Target: DUF1320 domain-containing protein, from Microbacteriaceae (possibly one domain of it): MAIITTYATLEDIRMKAGFEKASNLADRHVREARRSAQAEIDSALAIRYTVPFVPVPEKIRTLTIKLAAYTLKHDAYGDVASQKALEALRKQLQDLADGDTPITDELGVDLSTSEGVAYDFGDQDRAFTIGQRF
Starting minibinder: SSLLFKKALKKNPELKKIYEKLMDIVKKEYPNDYDDVAGEFEFIVNMYPKSPPEVIAISAIEFAFEGNPAAIKKMKKLLAQ

Backbone model:
């Protein structure tokens, strides 16, 4: 039975974003940002890769942490630096989807697929827009 | 969307049945985590609709109770009954 996993832990995201453990609301916000990041990654990469990634490649873990953390920072501060970081990460995500840089397993084997069945995973409505409800 | 999730439950009675069982257990044992479990379950259903209902429910437990291995073990045991 293949259990679906998160691409990153709440702890790693919180540490990257610099948020202290302050309240239950903060935890729900981090969870929502993680869900949003994982969905955005899967949506973009489903055209080239089988999603979800199991096991989670380090590049995907890192991208998830950064997307979620900068989403949290941008939501909190509205700053240009966070906006630009998100734009750069989304371009990186698009470059991965285009095949410019392969995502590999720990042995260096390219994880891309040759078939275009990705739309069954990538074009579905996204729960994370609804997951902002508390 | 909440509407998309409700549609998924209507179309899959086995999924609906395990969701109701899961949420009944959560309401009794971990009422403060009810919304988090529901949110994670809905997320997984919307993102990975082809997954077996039992896998979805177990994954939602692991997502919602991250960092609490005792709660994960207890919830998996109760769900299996």
């Amino acid at each position: 039975m293949a259990i679906i996993t998160t691409y990153a832990t709440l702890e790693d995201i919180r540490m990257k974003a610099g948020f202290e453990k302050a309240s239950n609301l903060a935890d729900r916000h981090v969870r929502e940002a993680r869900r949003s990041a994982q969905a955005e990654i899967d949506s973009a990469l489903a055209i080239r890769y089988t999603v979800p990634f199991v096991p989670v490649p380090e590049k995907i873990r890192t991208l998830t942490i950064k997307l979620a953390a900068y989403t949290l920072k941008h939501d909190a501060y509205g700053d240009v630096a966070s906006q630009k970081a998100l734009e750069a990460l989304r371009k990186q995500l698009q470059d991965l989807a285009d095949g410019d840089t392969p995502i590999t397993d720990e042995l260096g084997v390219d994880l891309s697929t040759s078939e275009g069945v990705a739309y069954d995973f990538g074009d579905q409505d996204r729960a994370f827009t609804i997951g902002q409800r508390f | 969307s909440s509407l998309l999730f409700k549609k998924a439950l209507k179309k899959n009675p086995e999924l609906k049945k395990i969701y109701e069982k899961l949420m009944d257990i959560v309401k009794k044992e971990y009422p403060n985590d009810y919304d988090d479990v529901a949110g994670e379950f809905e997320f997984i259903v919307n993102m990975y609709p082809k997954s077996p209902p039992e896998v979805i429910a177990i994954s939602a437990i692991e997502f919602a109770f991250e960092g609490n291995p005792a709660a994960i073990k207890k919830m998996k045991k109760l769900l299996a009954q």
Every structure and every statement about binding below comes from computation, not from measurements at the bench.

## Mutant 1: p.Ile58Trp

Predicted binding was about the same, so the working design stayed as it was. Ile58 sits on the binder's helix 4, where it rested against Ile3 of the target. Trp58 lay against the target's Met1 instead, and the neighbouring Val55 of the binder picked up a contact with Ala2. One greasy contact was exchanged for another, which probably explains why the larger aromatic ring brought no net gain.

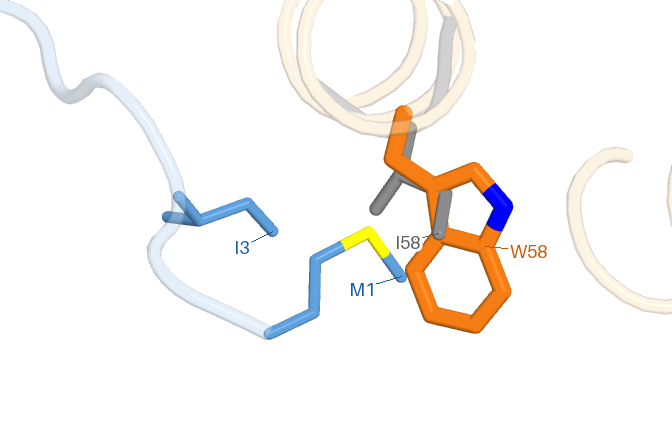
Close-up of p.Ile58Trp with target residues Met1 and Ile3; the old side chain is gray, the new one orange and the target blue. In every panel, a dashed line is a polar contact in that particular model; the text follows the consensus of the predictions, so the two can differ.

## Mutant 2: p.Lys77Glu

This mutation gave stronger predicted binding and was carried into the working design. Residue 77 is on helix 5 of the binder, in a stretch rich in lysine. Neither Lys77 nor Glu77 held a steady contact with the target. The change reversed a charge on the binder's surface, but the contacts do not explain why that helped.

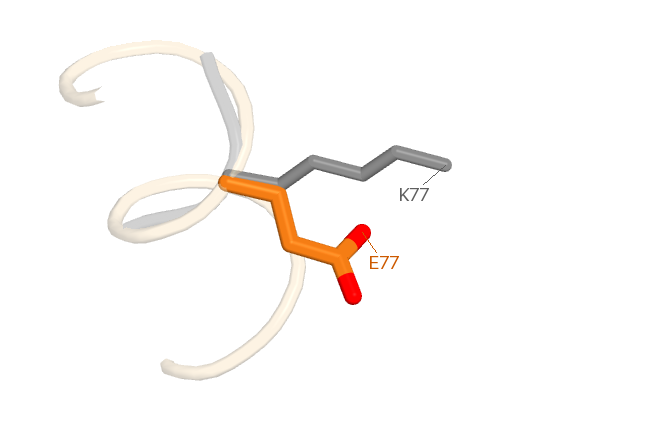
Close-up of p.Lys77Glu, with no target residue close enough to be drawn.

## Mutant 3: p.Leu4Phe + p.Tyr48Asp

With both mutations in place, predicted binding was far weaker, and the working design was kept. Leu4, on helix 1, had only grazed the target's Arg126. Tyr48, in a loop, had done much more: its ring lay against Ile4 and Pro52 of the target, and it hydrogen-bonded to Gln38 and Asp42. The double mutant could not be placed on the target with confidence. Aspartate has no aromatic surface and would bring a negative charge towards Asp42, a likely reason for the loss, though the pair does not show how much p.Leu4Phe contributed.

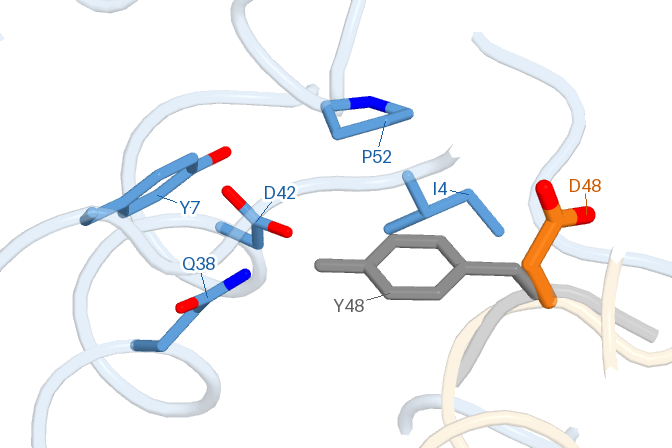
Close-up of p.Tyr48Asp, laid onto the earlier design's pose, with target residues Ile4, Tyr7, Gln38, Asp42 and Pro52.

## Mutant 4: p.Pro53Ala

Predicted binding was weaker, so Pro53 stayed in the working design. This residue is in helix 4, close to the loop before it, and neither proline nor alanine made a steady contact with the target. Val55 of the binder even gained a contact with the target's Ile4. Nothing in the contacts accounts for the loss.

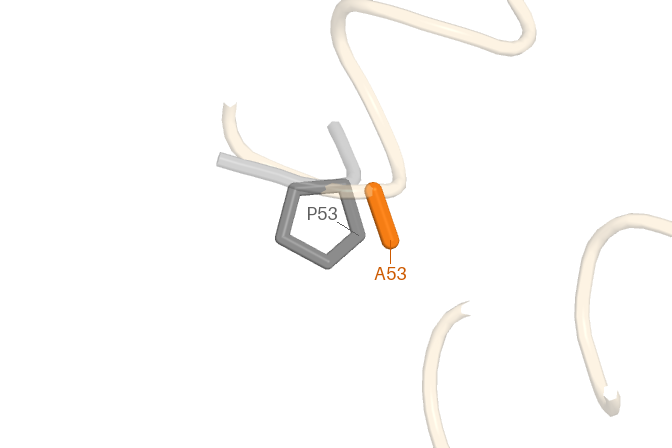
Close-up of p.Pro53Ala, with no target residue close enough to be drawn.

## Mutant 5: p.Glu40Pro

Here predicted binding became far weaker, and the mutation was dropped. Glu40, on helix 3, had formed salt bridges with two target arginines, Arg31 and Arg35. With Pro40, no reliable placement of the binder emerged. Proline has no charge to offer those arginines, which probably matters, but it also fits poorly inside a helix, and this mutant cannot separate the two effects.

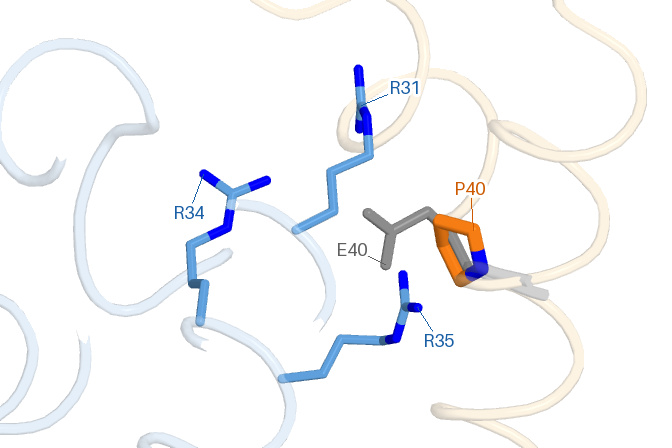
Close-up of p.Glu40Pro, laid onto the earlier design's pose, with target residues Arg31, Arg34 and Arg35.

## Mutant 6: p.Phe43Leu

This single mutation made predicted binding far weaker; the working design did not change. Phe43 is on helix 3, one turn along from Glu40, and its ring had lain against Arg35 and Gln38 of the target. Leu43 is still hydrophobic, yet the modelled complex was no longer confident. Leucine is smaller and not aromatic, so it probably covers these long polar side chains less well.

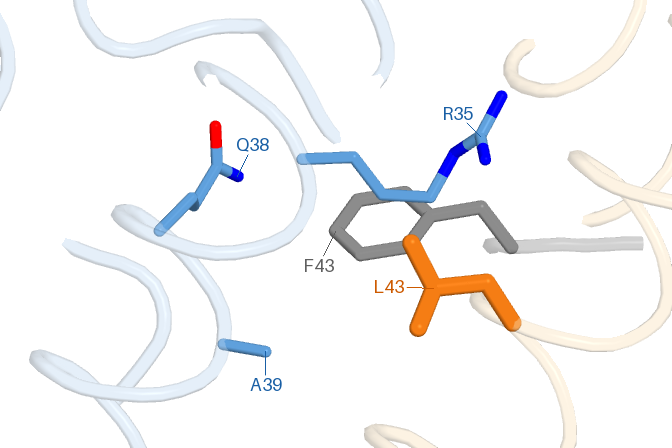
Close-up of p.Phe43Leu with target residues Arg35, Gln38 and Ala39.

## Mutant 7: p.Phe43His + p.Glu66Arg

Predicted binding was far weaker for this pair, which was not kept. Phe43 had its contacts with Arg35 and Gln38; His43 had no steady contact at all. Glu66, in the loop after helix 4, had touched Thr9 and Leu10 of the target, hydrogen-bonded through its side chain to the backbone of Leu10, and formed a salt bridge with Arg34. Arg66 only brushed Glu32 and Ser36, in a different pose. A positive charge at 66 would be expected to repel Arg34, but the pair does not say which mutation did the damage.

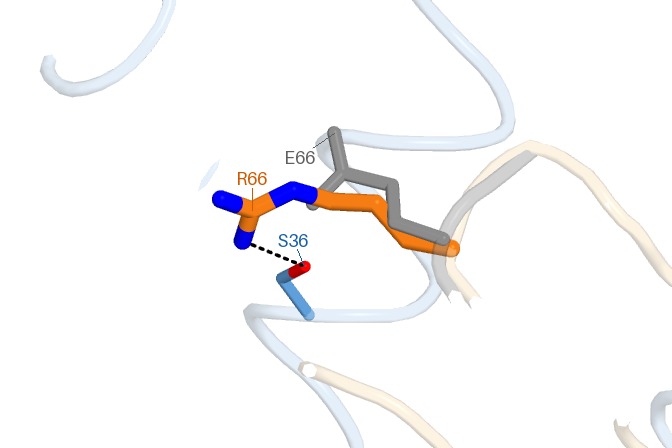
Close-up of p.Glu66Arg, with the old binder laid onto the new pose, and target residue Ser36.

## Mutant 8: p.Asn46Tyr

Tyrosine at this helix 3 position gave weaker predicted binding, and Asn46 was retained. Asn46 had touched the target's Ile130. Tyr46 reached Phe128 and Phe134 instead, and the binder's Phe43 also gained Phe134. Meanwhile Asp36 of the binder lost its packing against Arg31. Since more aromatic contact came with a worse result, the contacts give no clear explanation.

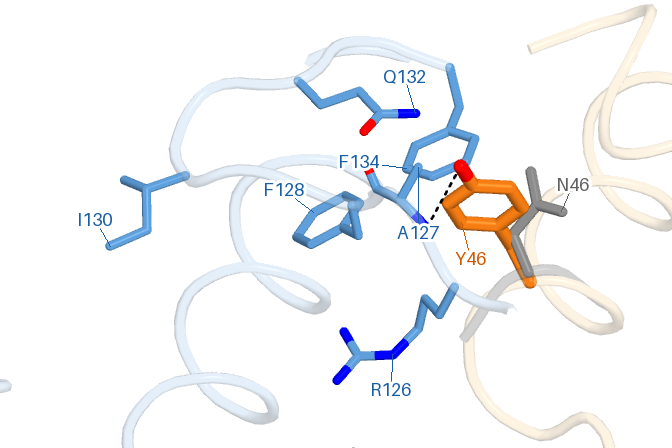
Close-up of p.Asn46Tyr with target residues Arg126, Ala127, Phe128, Ile130, Gln132 and Phe134.

## Mutant 9: p.Glu66Arg

Tested alone, this mutation left predicted binding far weaker, and the working design kept Glu66. The glutamate's salt bridge with Arg34, its side-chain hydrogen bond to the backbone of Leu10 and its contacts with Thr9 and Leu10 were all at stake, and no trustworthy pose came back with Arg66. Placing like charge next to Arg34 is the probable cause. This mutation was therefore enough by itself to produce a large loss.

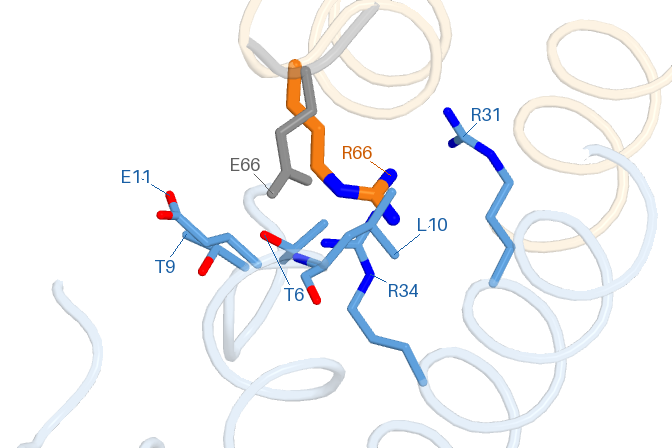
Close-up of p.Glu66Arg, laid onto the earlier design's pose, with target residues Thr6, Thr9, Leu10, Glu11, Arg31 and Arg34.

## Mutant 10: p.Asp36Asn + p.Glu66Lys

The combination had far weaker predicted binding and was set aside. Asp36, on helix 3, had rested against Arg31 of the target and formed a salt bridge with it; Asn36 had no steady contact here. Lys66 gave up Glu66's interactions with Thr9, Leu10 and Arg34 for a glancing touch on Glu32 and Ser36, and the whole pose changed. Lysine, like arginine, puts a positive charge where Arg34 had a negative partner, which may explain the result, but p.Asp36Asn cannot be judged from this pair.

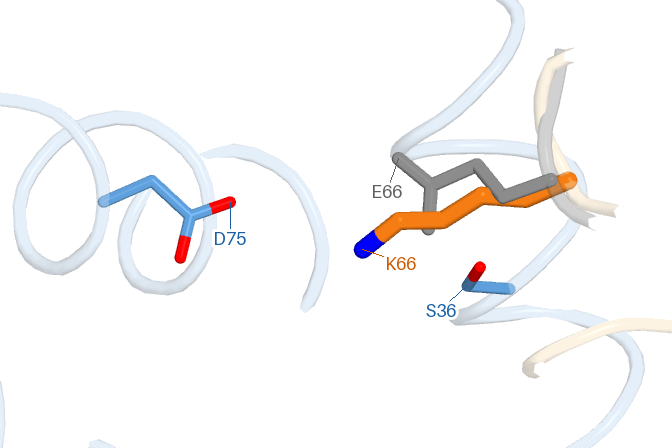
Close-up of p.Glu66Lys, with the old binder laid onto the new pose, and target residues Ser36 and Asp75.

## Mutant 11: p.Phe43Val

Predicted binding fell to far weaker, and Phe43 remained in the working design. The phenylalanine's contacts with Arg35 and Gln38 of the target were not replaced by a dependable set from Val43. Valine is smaller still than leucine and also lacks a ring, so lost bulk and aromaticity are again the likely reason.

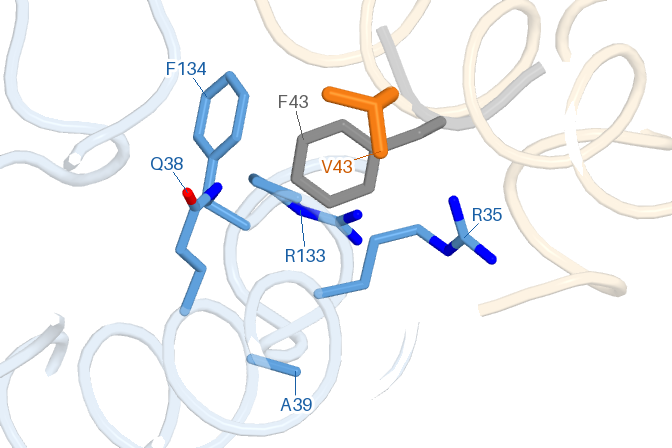
Close-up of p.Phe43Val with target residues Arg35, Gln38, Ala39, Arg133 and Phe134.

## Mutant 12: p.Ser51Glu

Predicted binding hardly moved, and the working design was left alone. Ser51, in the loop between helices 3 and 4, had only skimmed the target's Ile4. Glu51 made fuller contact with the same isoleucine. A charged side chain probably gains little from a hydrophobic neighbour, so the extra contact need not have been worth much.

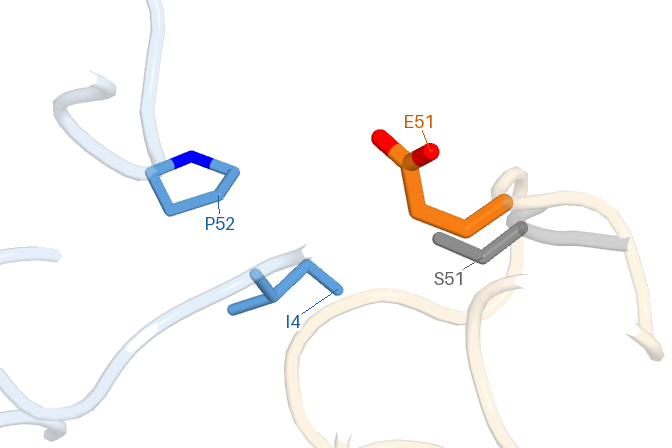
Close-up of p.Ser51Glu with target residues Ile4 and Pro52.

## Mutant 13: p.Met47Arg

Arginine here made predicted binding weaker, and Met47 was kept. Met47, on helix 3, had lain against Ala39 and Asp42 of the target. Arg47 formed a salt bridge with Asp42, hydrogen-bonded to Tyr7 and touched Pro52, but the pose shifted. Elsewhere on the binder, Asp36 gained Arg28, Ile44 gained Ile4, and the side chain of Tyr48 gained a hydrogen bond to the backbone of Thr5. Against that, Glu40 lost its salt bridge with Arg31, and Tyr48 lost its hydrogen bonds to Gln38 and Asp42. The new polar contacts probably did not repay those losses.

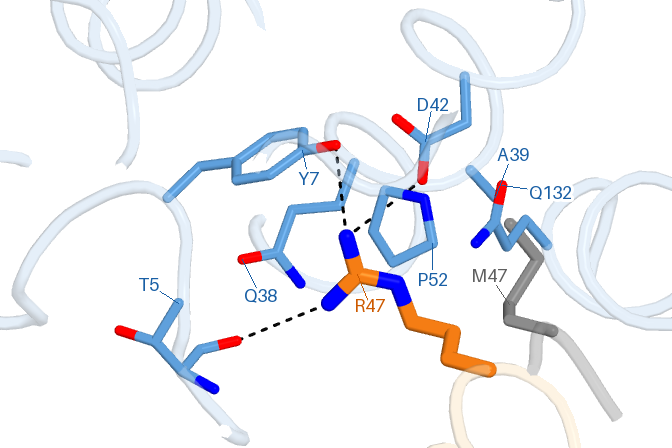
Close-up of p.Met47Arg with target residues Thr5, Tyr7, Gln38, Ala39, Asp42, Pro52 and Gln132.

## Mutant 14: p.Phe43Asp + p.Lys50Arg

This pair had far weaker predicted binding and was not adopted. Phe43 had covered Arg35 and Gln38 of the target, while Lys50, in the loop after helix 3, had formed a salt bridge with Asp120. Neither replacement was placed with confidence. Arg50 keeps the positive charge, whereas Asp43 gives up the aromatic ring, so position 43 is the likelier culprit, though the pair does not prove it. An acid near Arg35 was evidently not enough to rescue the design.

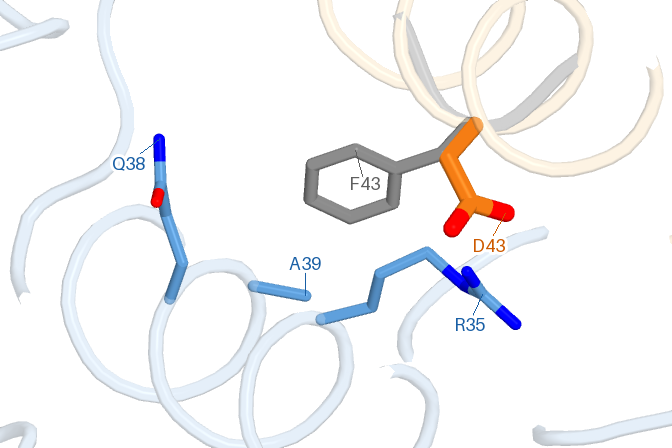
Close-up of p.Phe43Asp, laid onto the earlier design's pose, with target residues Arg35, Gln38 and Ala39.

## Mutant 15: p.Asn46Leu + p.Val55Glu

Together these mutations made predicted binding far weaker, and the working design stood. Asn46 had touched Ile130 of the target; Leu46 held nothing steadily. Val55, on helix 4, had lain against Met1, and Glu55 still did. Other parts of the binder let go: Glu62 lost Ile3, the backbone of Phe63 lost its hydrogen bond to Arg31, and Glu66 lost Thr9. A charge beside hydrophobic Met1 may have been costly, but the two mutations were not separated.

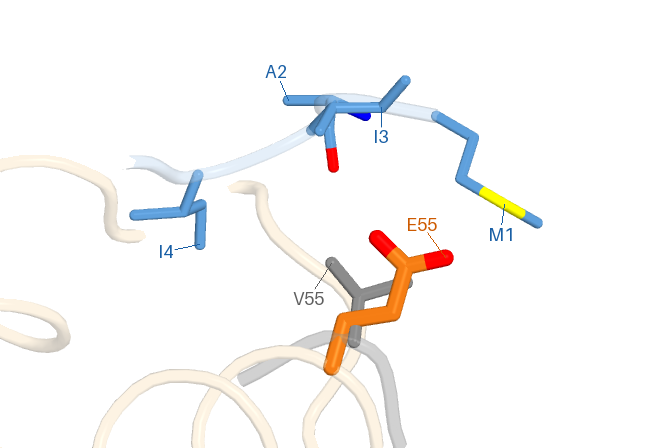
Close-up of p.Val55Glu with target residues Met1, Ala2, Ile3 and Ile4.

## Mutant 16: p.Asp36Asn

On its own, this mutation gave stronger predicted binding, and it joined the working design. Asp36 had contacted Arg31 and formed a salt bridge with it. Asn36 gave up the salt bridge, kept the contact with Arg31, and hydrogen-bonded to the target's Asp27. Glu40 of the binder also gained a salt bridge with Arg34. Removing a negative charge close to Asp27 probably eased a repulsion.

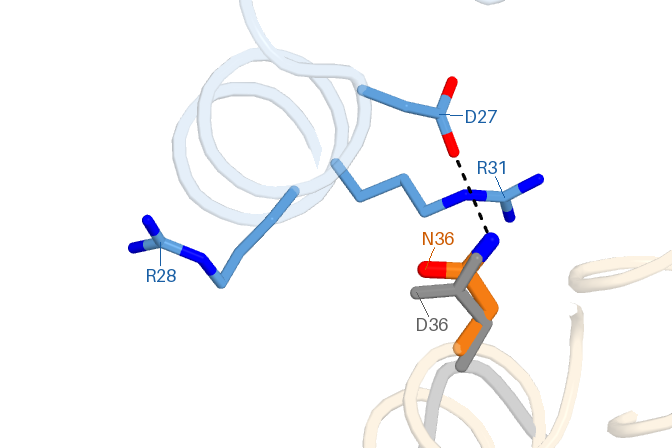
Close-up of p.Asp36Asn with target residues Asp27, Arg28 and Arg31.

## Mutant 17: p.Asp33Glu + p.Ile56Gln

Predicted binding was stronger with this pair, and both mutations entered the working design. Asp33, on helix 3, had no steady contact; the longer Glu33 just reached Arg31 of the target. Residue 56, on helix 4, had no steady contact as either isoleucine or glutamine. Met47 lost its contact with Asp42. The acid's faint approach to Arg31 may have helped, but the contacts explain little, and the pair leaves the credit undivided.

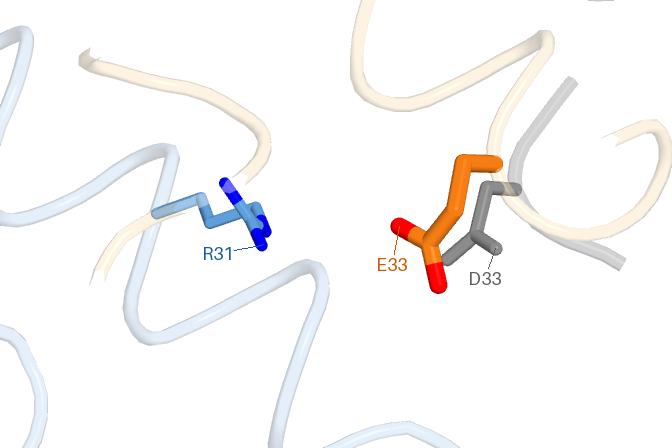
Close-up of p.Asp33Glu with target residue Arg31.

## The final working design

The best design carried p.Lys77Glu + p.Asp36Asn + p.Asp33Glu + p.Ile56Gln. Its predicted binding was far stronger than that of the starting design, and its modelled interface was confident.
Final sequence: SSLLFKKALKKNPELKKIYEKLMDIVKKEYPNEYDNVAGEFEFIVNMYPKSPPEVQAISAIEFAFEGNPAAIKKMKELLAQ

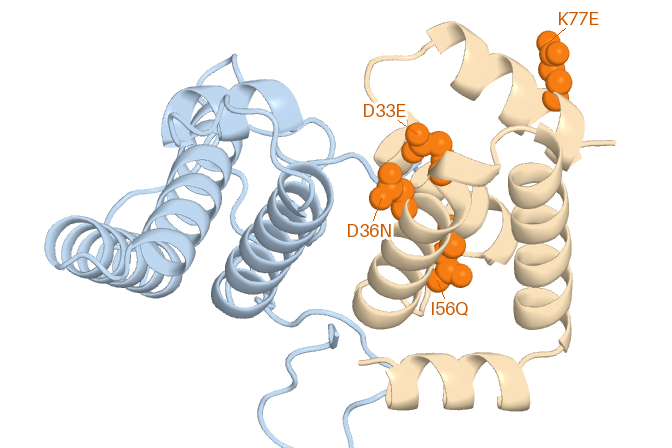
The whole final complex, with the target pale blue, the binder pale orange, and the side chains that differ from the start shown as orange spheres.

## What this target wants from a binder

The predictions favor a helix that meets the target's arginine-rich helix with both acid and aromatic surface. Glu40 faced Arg31, Arg34 and Arg35, and only proline was tried in its place. Phe43 covered Arg35, Gln38 and Ala39; leucine and valine each failed alone, while histidine and aspartate failed in pairs. Glu66 suited Arg34 and the backbone of Leu10. Arginine there was far weaker by itself, and lysine did no better in a pair, so positive charge at 66 is best avoided.

Acid was not favored everywhere on this face. At position 36, near Asp27, neutral polar asparagine outdid aspartate when tested alone.

At the target's hydrophobic start, Met1, Ile3 and Ile4 met Val55 and Ile58. Tryptophan was tolerated at 58, while glutamate at 55 appeared only in a failed pair. Tyr48 combined ring contact with hydrogen bonds and is worth keeping, although its one replacement was also paired. Met47 was preferred to arginine, and Asn46 to tyrosine.

Contacts were not the whole story. Pro53 and Lys77 touched nothing steadily, yet changing them shifted the prediction, for the worse and for the better respectively. Positions away from the interface therefore deserve testing too, and a new contact should be weighed against those it displaces.